User: The target is the SAV-6107-like HEPN domain-containing protein from unclassified Candidatus Rokubacteria.

Target sequence: MRDRLRVVDRSLKDATVTAISDDLRFQTAYEAALQLATIVLAAAGYRSTAQRGHHWVAFEALAEILGPDHREVADYLQQAKDKRHRSHYDAVGEIAESEVKELVVEVRKLKSTVLGWLRQRYPRLAP

Starting nanobody, numbered sequentially: EVQLVESGGGVVQPGGSLRLSCVASRIDFSEDGFAWYRQTPGNQRDWLATIRVGGYTNYADSVKGRFTVSRDNAKNTVYLQMNSLRPEDTALYYCRDKLDDYWGQGTLVTVSS

In silico complex, binder last:
Amino acid sequence: MRDRLRVVDRSLKDATVTAISDDLRFQTAYEAALQLATIVLAAAGYRSTAQRGHHWVAFEALAEILGPDHREVADYLQQAKDKRHRSHYDAVGEIAESEVKELVVEVRKLKSTVLGWLRQRYPRLAP
Amino acid sequence: EVQLVESGGGVVQPGGSLRLSCVASRIDFSEDGFAWYRQTPGNQRDWLATIRVGGYTNYADSVKGRFTVSRDNAKNTVYLQMNSLRPEDTALYYCRDKLDDYWGQGTLVTVSS
């Protein structure tokens, strides 16, 4: 749990480093989002799998476990997953800095939500 | 500090249409995303639609196919086109920015015969 939160904090910090490409910054922020979704799955008693589509499963489960008020951000993270995939294979590099900023802000909010949820629902797991 | 001002609300018959506007100031509008919410008395604000920086849009199931969110970066304005309006769409409508989570004051939409 705390090791995953350290990765989230490091990834969010790294995503603000302007010396690297916006595509890499986006990928780094995206991985923080995936770690947060994985924390929610693990705390709720689900096992992480290495199977295909596990990123999709993690973000879909995020809304189901945290509740319907989080459906919008879960769907946004599914869109971010697809954009990350296209950037990797298309070679066009169409991730704008404003999209990196948007994702970083959303992941920071998600972190606050996940920490609050852990404190309320699973206090022994909260840092 | 961000300021968001909604307008375009009014009284309309069922089946009618309205277009709401949200004008934003003191903001890097093109670098922000926006969402529309509505609220009836005694209830929490319900999310309706979001438009993101890169053009991604998403809608609540209750309005999908009837409402369309759009933006005009040149006018610092977000729109909500509401078609096929129903009496249950009667509410106070708010816009909210995604970066700093500021709210507007709201604009009232009343759908009645």
């Amino acid at each position: 749990m705390r090791d995953r939160l350290r990765v989230v904090d490091r990834s969010l910090k790294d995503a603000t480093v302007t010396a690297i490409s916006d595509d890499l910054r986006f990928q780094t922020a995206y991985e923080a989002a995936l770690q947060l979704a994985t924390i929610v799955l693990a705390a709720a008693g689900y096992r992480s799998t290495a199977q295909r589509g596990h990123h999709w499963v993690a973000f879909e489960a995020l809304a189901e476990i945290l509740g319907p008020d989080h459906r919008e951000v879960a769907d946004y993270l599914q869109q971010a997953k697809d954009k990350r995939h296209r950037s990797h294979y298309d070679a066009v590099g169409e991730i704008a800095e404003s999209e990196v900023k948007e994702l970083v802000v959303e992941v920071r909010k998600l972190k606050s939500t996940v920490l609050g949820w852990l404190r309320q629902r699973y206090p022994r797991l909260a840092p | 500090e961000v300021q968001l001002v909604e307008s375009g609300g009014g009284v309309v018959q069922p089946g009618g249409s309205l277009r709401l506007s949200c004008v934003a100031s003191r903001i890097d509008f093109s670098e922000d995303g926006f969402a529309w919410y509505r609220q009836t008395p005694g209830n929490q604000r319900d999310w309706l639609a979001t438009i993101r920086v890169g053009g991604y849009t998403n809608y609540a199931d209750s309005v999908k196919g009837r409402f369309t969110v759009s933006r005009d970066n040149a006018k610092n304005t977000v729109y909500l086109q509401m078609n096929s309006l129903r009496p249950e769409d009667t509410a106070l409508y708010y816009c909210r920015d995604k970066l700093d989570d500021y709210w507007g004051q709201g604009t009232l939409v009343t759908v009645s015969s």

Expert: All structures and outcomes here are computed predictions, and real binding may differ.

User: The binder's Gly33 grazes target Glu102, Thr50 hydrogen-bonds to target Glu72, and Tyr56 lies against target Tyr76 and Gln79 while bonding to Asp75's backbone. Does G33A with T50L and Y56Q sacrifice predicted binding strength?

Expert: Yes, a great deal, and no reliable pose emerges. Leucine cannot make threonine's hydrogen bond and glutamine lacks tyrosine's ring, but no single swap can be blamed.

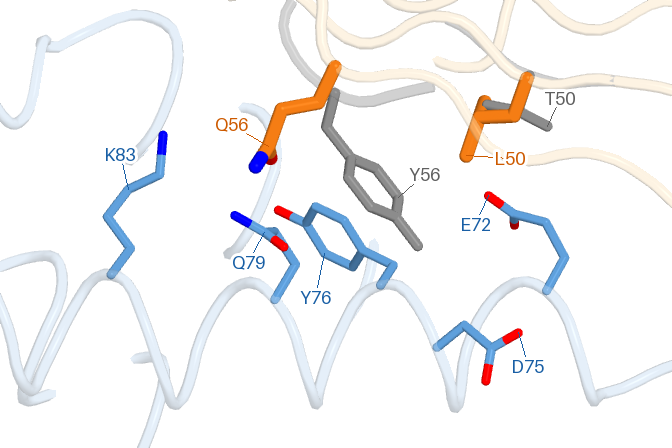
T50L and Y56Q overlaid on the parent's pose near target Glu72, Asp75, Tyr76 and Gln79, with old side chains gray, new ones orange and target residues blue. Throughout, dashed lines are the polar contacts of just the one model drawn; the text counts only contacts that most of the models share.

User: In the binder's CDR3, Lys98 forms a salt bridge with target Glu72 and a backbone hydrogen bond to target Lys109, which also pairs with binder Asp101. Claim: K98N with D101Q binds about as well as the parent sequence. True or false?

Expert: False; predicted binding is far worse, with no dependable placement. Neutralizing both residues removes two salt bridges, and either could matter.

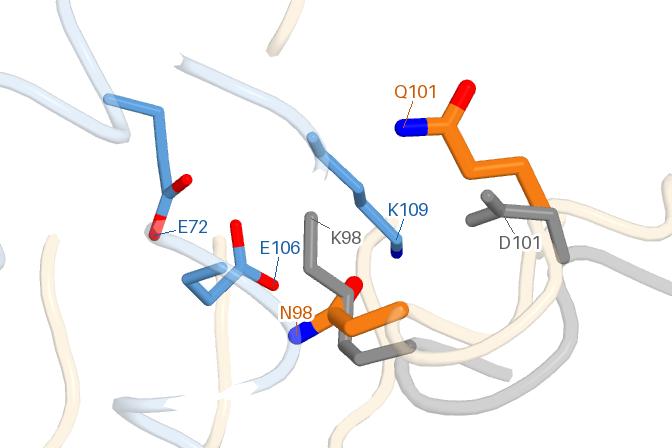
K98N and D101Q with target Glu72, Glu106 and Lys109.

User: Binder Arg52, in CDR2, pairs with target Glu72, Glu102 and Glu106 and touches Tyr76; binder Asp101 pairs with target Lys109. How does R52W with D101G rank against the parent sequence?

Expert: The candidate is predicted to be stronger and becomes the parent sequence. Trp52 rests against the same four target residues, Gly101 makes no lasting contact, and binder Glu31 loses its salt bridge to target Lys101. A broad ring covering Tyr76 and the glutamates' carbon stems may outweigh the lost charge pairs, though the glycine could contribute too.

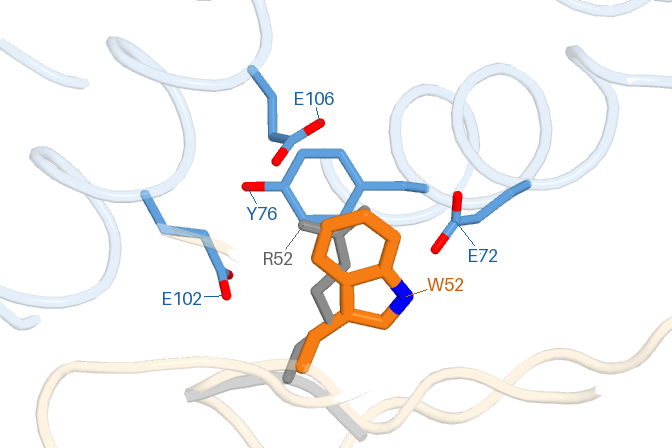
R52W with target Glu72, Tyr76, Glu102 and Glu106.

User: Binder Glu31 touches target Ser98, Tyr56 covers target Asp75, Tyr76 and Gln79, and Asn58 touches Asp75 and bonds to target Glu72's backbone. Should I expect E31R, Y56K and N58Y to leave binding intact?

Expert: No, expect a change much for the worse, with no trustworthy pose. Losing the ring at 56, crowding position 58 or bringing arginine near target Lys101 could each be responsible.

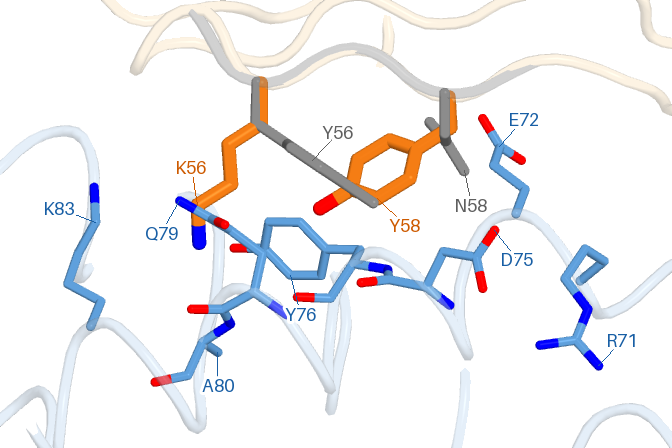
Y56K and N58Y overlaid on the parent's pose near target Glu72, Asp75, Tyr76 and Gln79.

User: Binder Val53 sits against target Ser98 and Glu102, with a backbone hydrogen bond to the latter, and Tyr56 covers target Asp75, Tyr76 and Gln79. Quick question: do V53R and Y56L improve predicted binding?

Expert: No, it drops steeply, and the model cannot settle on a pose. Arginine may be too long for valine's spot despite the nearby acids, or leucine may replace a flat ring poorly.

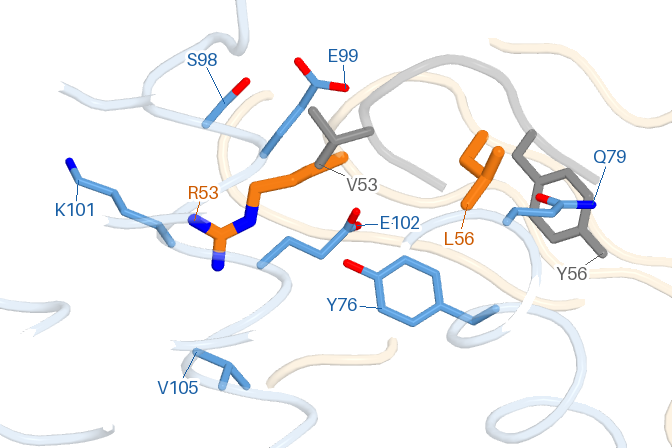
V53R and Y56L with target Tyr76, Gln79, Ser98 and Glu102.

User: Binder Lys98 pairs with target Glu72 and bonds through its backbone to target Lys109, whose like charge is close by. Does K98D outperform the parent sequence?

Expert: No, it is predicted to underperform badly, without a credible pose. Aspartate probably faces repulsion from target Glu72, Glu102 and Glu106, outweighing any attraction to Lys109. This lone swap suggests the positive charge matters.

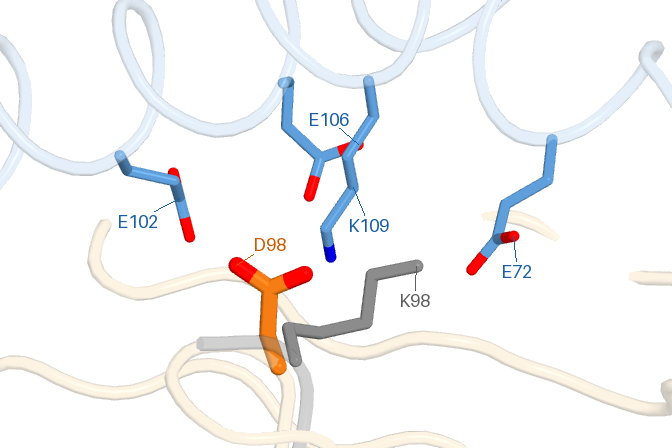
K98D overlaid on the parent's pose near target Glu72, Glu102, Glu106 and Lys109.

User: Binder Tyr56 spans target Asp75, Tyr76 and Gln79, while binder Leu99 touches target Val105. Does Y56N with L99I cost binding strength?

Expert: Yes, the predicted cost is large. Asn56 keeps only Gln79, and Ile99 merely brushes target Lys109. Binder Thr57 gains a backbone bond to Gln79, but Asn58 loses its bond to target Glu72. Reduced packing at both swapped positions is the likely cause.

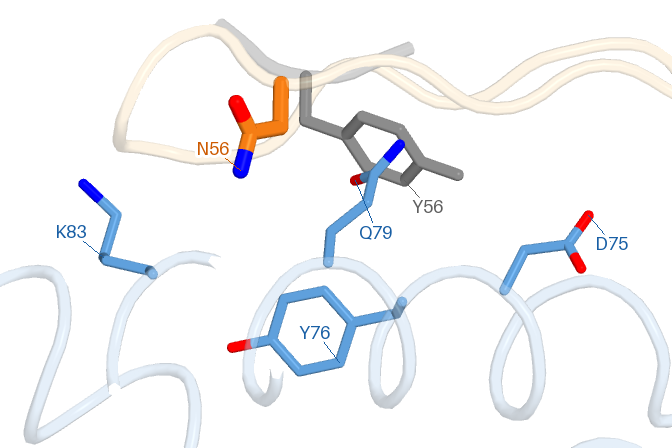
Y56N with target Asp75, Tyr76 and Gln79.

User: Binder Thr50 and Lys98 both hold target Glu72, and Tyr56 bonds to target Asp75's backbone. True or false: T50S, Y56D and K98T together bind about as well as the parent sequence?

Expert: False; the prediction is far weaker and offers no clear pose. The candidate gives up Lys98's charge and sets an acid beside target Asp75, either of which could hurt, so serine's effect is hidden.

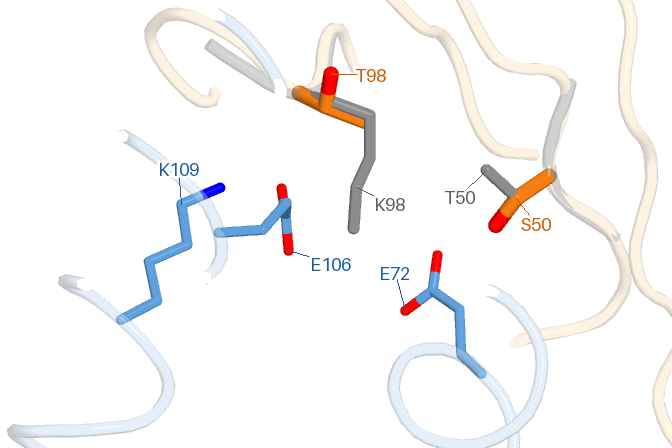
K98T and T50S overlaid on the parent's pose near target Glu72, Glu106 and Lys109.

User: Binder Asn58 touches target Asp75 and hydrogen-bonds to Glu72's backbone. Which binds more strongly, N58D or the parent sequence?

Expert: The parent sequence, by a wide predicted margin. Asp58 still touches Asp75, putting two negative charges together, and the backbone bond disappears, as does binder Tyr56's bond to Asp75. The shape hardly changes, so repulsion and the lost hydrogen-bond donor probably explain it.

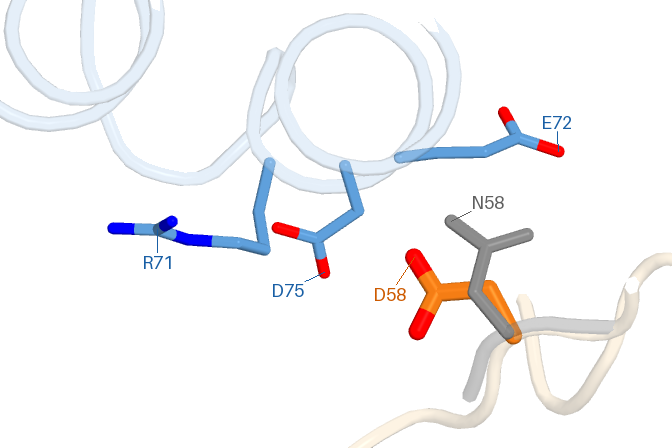
N58D with target Arg71, Glu72 and Asp75.

User: Binder Thr57, in CDR2, has no stable contact with the target. Should I expect T57K to change binding?

Expert: Yes, expect a change for the better, and the swap is carried forward. Lys57 has no stable contact either, but binder Val53 now reaches target Glu99, and binder Leu99 reaches target Lys101. Extra positive charge may suit this acidic surface, though the contacts offer no direct explanation.

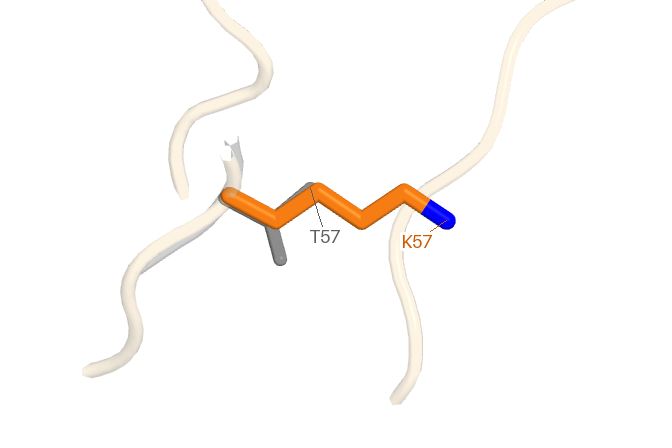
T57K, with no target residue close enough to draw.

User: Binder Glu31 touches target Ser98, Tyr56 bonds to target Asp75's backbone, and Leu99 meets target Lys101 and Val105. Do E31N, Y56F and L99V improve binding?

Expert: No, predicted binding stays about the same, and the parent sequence remains. Phe56 covers target Asp75, Tyr76 and Gln79 without the hydrogen bond, Asn31 and Val99 make only faint contact, and binder Asn58 gains a bond to Asp75. The ring at 56 seems more important than its hydroxyl.

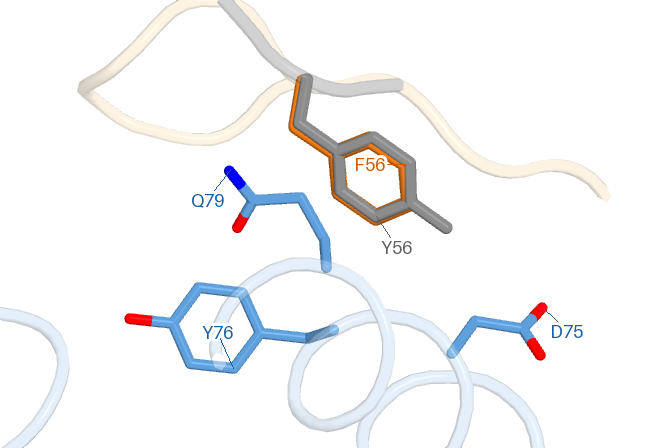
Y56F with target Asp75, Tyr76 and Gln79.

User: In CDR1, binder Glu31 touches target Ser98 and Gly33 skims target Glu102; CDR2's Tyr56 covers target Asp75, Tyr76 and Gln79. Does E31Q with G33N and Y56V outperform the parent sequence?

Expert: No, it falls far behind in the prediction, with no convincing pose. Valine cannot span the ring's patch, and position 33 may lack room for a side chain, but these explanations cannot be separated.

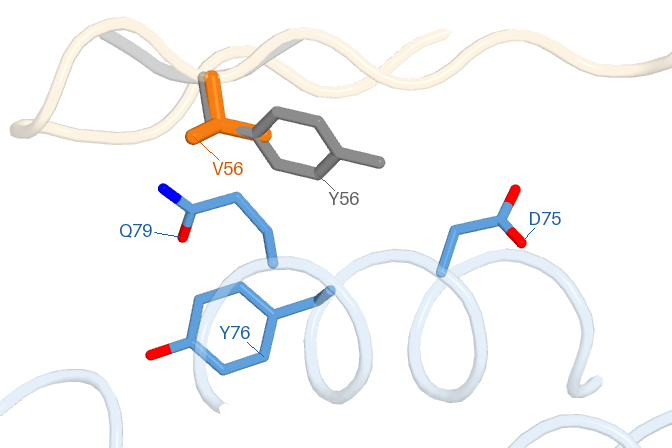
Y56V overlaid on the parent's pose near target Asp75, Tyr76 and Gln79.

User: Binder Glu31 touches target Ser98, Asp32 has no persistent contact, and Gly54 just reaches target Glu99. Do E31D, D32Y and G54K sacrifice strength?

Expert: No, predicted strength improves, making this the parent sequence. Asp31 keeps Ser98, Tyr32 makes no steady contact, and Lys54 packs against Glu99. Binder Leu99 adds target Glu102, while Lys98 loses its backbone bond to target Lys109. The added packing and more positive net charge plausibly help, though the credit belongs to the trio.

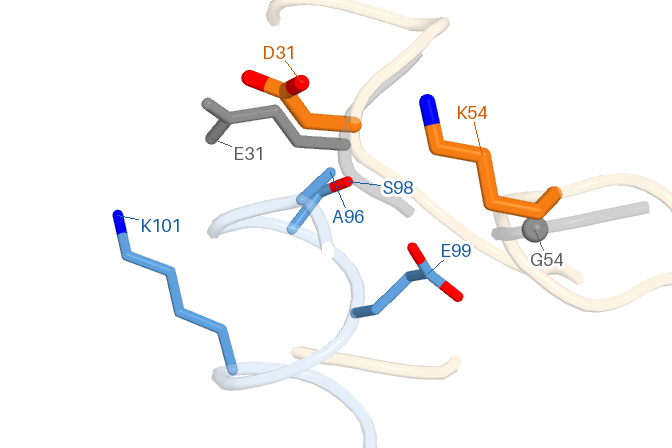
G54K and E31D with target Ala96, Ser98, Glu99 and Lys101.

User: Binder Val53 contacts target Ser98, Glu99 and Glu102, Tyr56 contacts target Asp75 and Gln79, and Asn58 bonds to target Glu72's backbone. Claim: V53I, Y56N and N58T together match the parent sequence. True or false?

Expert: False; the candidate is predicted to bind worse. Ile53 loses Glu99, Asn56 only hydrogen-bonds to Gln79, and Thr58 touches Asp75 without the backbone bond. Binder Lys57 and Lys98 gain backbone bonds, which apparently cannot offset the thinner packing.

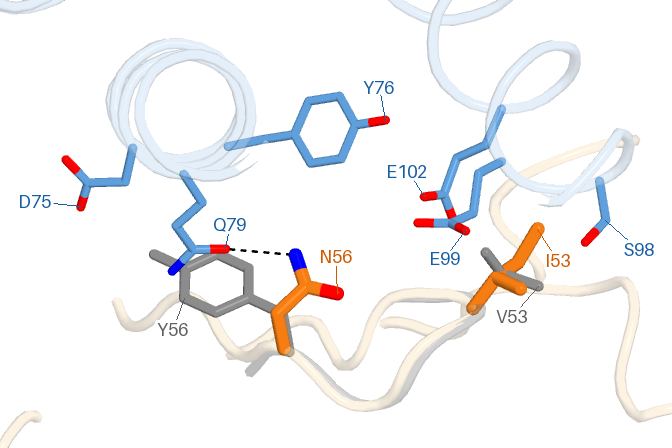
V53I and Y56N with target Asp75, Gln79, Ser98, Glu99 and Glu102.

User: Binder Tyr56 rests on target Asp75 and Gln79, and Asn58 meets target Glu72 and Asp75. Where does Y56H with N58S rank against the parent sequence?

Expert: They look equivalent in the prediction, so the parent sequence stays. His56 keeps Gln79, and Ser58 hydrogen-bonds to Asp75. A smaller ring and a neutral donor seem to be adequate substitutes.

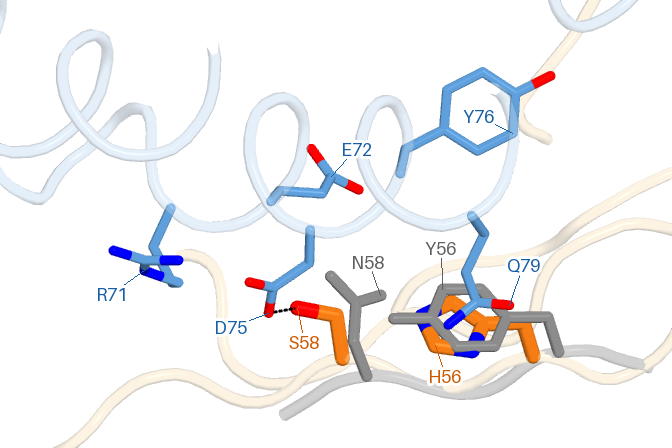
N58S and Y56H with target Glu72, Asp75, Tyr76 and Gln79.

User: Binder Thr50 hydrogen-bonds to target Glu72, and Val53 lies against target Ser98, Glu99 and Glu102. Should I expect T50S with V53A to leave binding intact?

Expert: No, expect it to be much worse. The pose shifts: Ser50 bonds to target Gln79, Ala53 holds only Glu99, and binder Trp47 leaves Glu72 for Gln79. Trimming both branched side chains may remove the fit that keeps CDR2 in place.

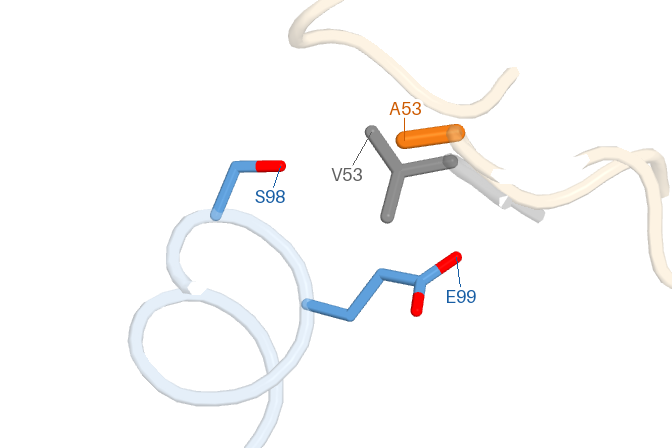
V53A with target Ser98 and Glu99, the old binder overlaid on the new pose.

User: Which design is best overall?

Expert: The one carrying E31D, D32Y, R52W, G54K, T57K and D101G. It is predicted to bind far better than the start, with a confidently modelled interface.

Final sequence: EVQLVESGGGVVQPGGSLRLSCVASRIDFSDYGFAWYRQTPGNQRDWLATIWVKGYKNYADSVKGRFTVSRDNAKNTVYLQMNSLRPEDTALYYCRDKLDGYWGQGTLVTVSS

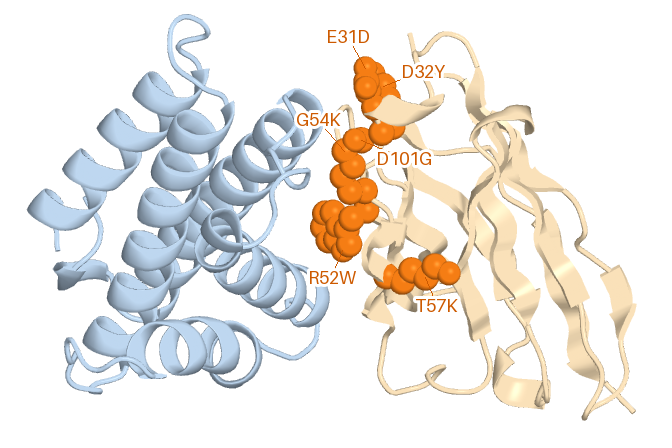
The final complex, with the target pale blue, the binder pale orange and side chains that differ from the start as orange spheres.

User: What does this target want from a binder?

Expert: The predictions favor packing and positive charge against its acidic helices. Target Glu72 is central, contacted by the binder's framework Trp47 and by Thr50, Trp52, Asn58 and Lys98. They favor lysine at binder position 98, pairing with target Glu72 and Glu106, a broad ring at 52 over target Tyr76 and Glu102, and a small neutral donor at 58 beside target Asp75.

Binder position 56, by target Gln79, appears to need an aromatic ring: tyrosine, phenylalanine and histidine all serve, while every non-aromatic candidate falls behind, though always with other swaps present. Binder Val53 and Leu99 supply packing around target Glu102, and lysines at 54 and 57 accompany predicted gains. The predictions argue against acids at 58 or 98, and against shrinking Thr50 and Val53 together.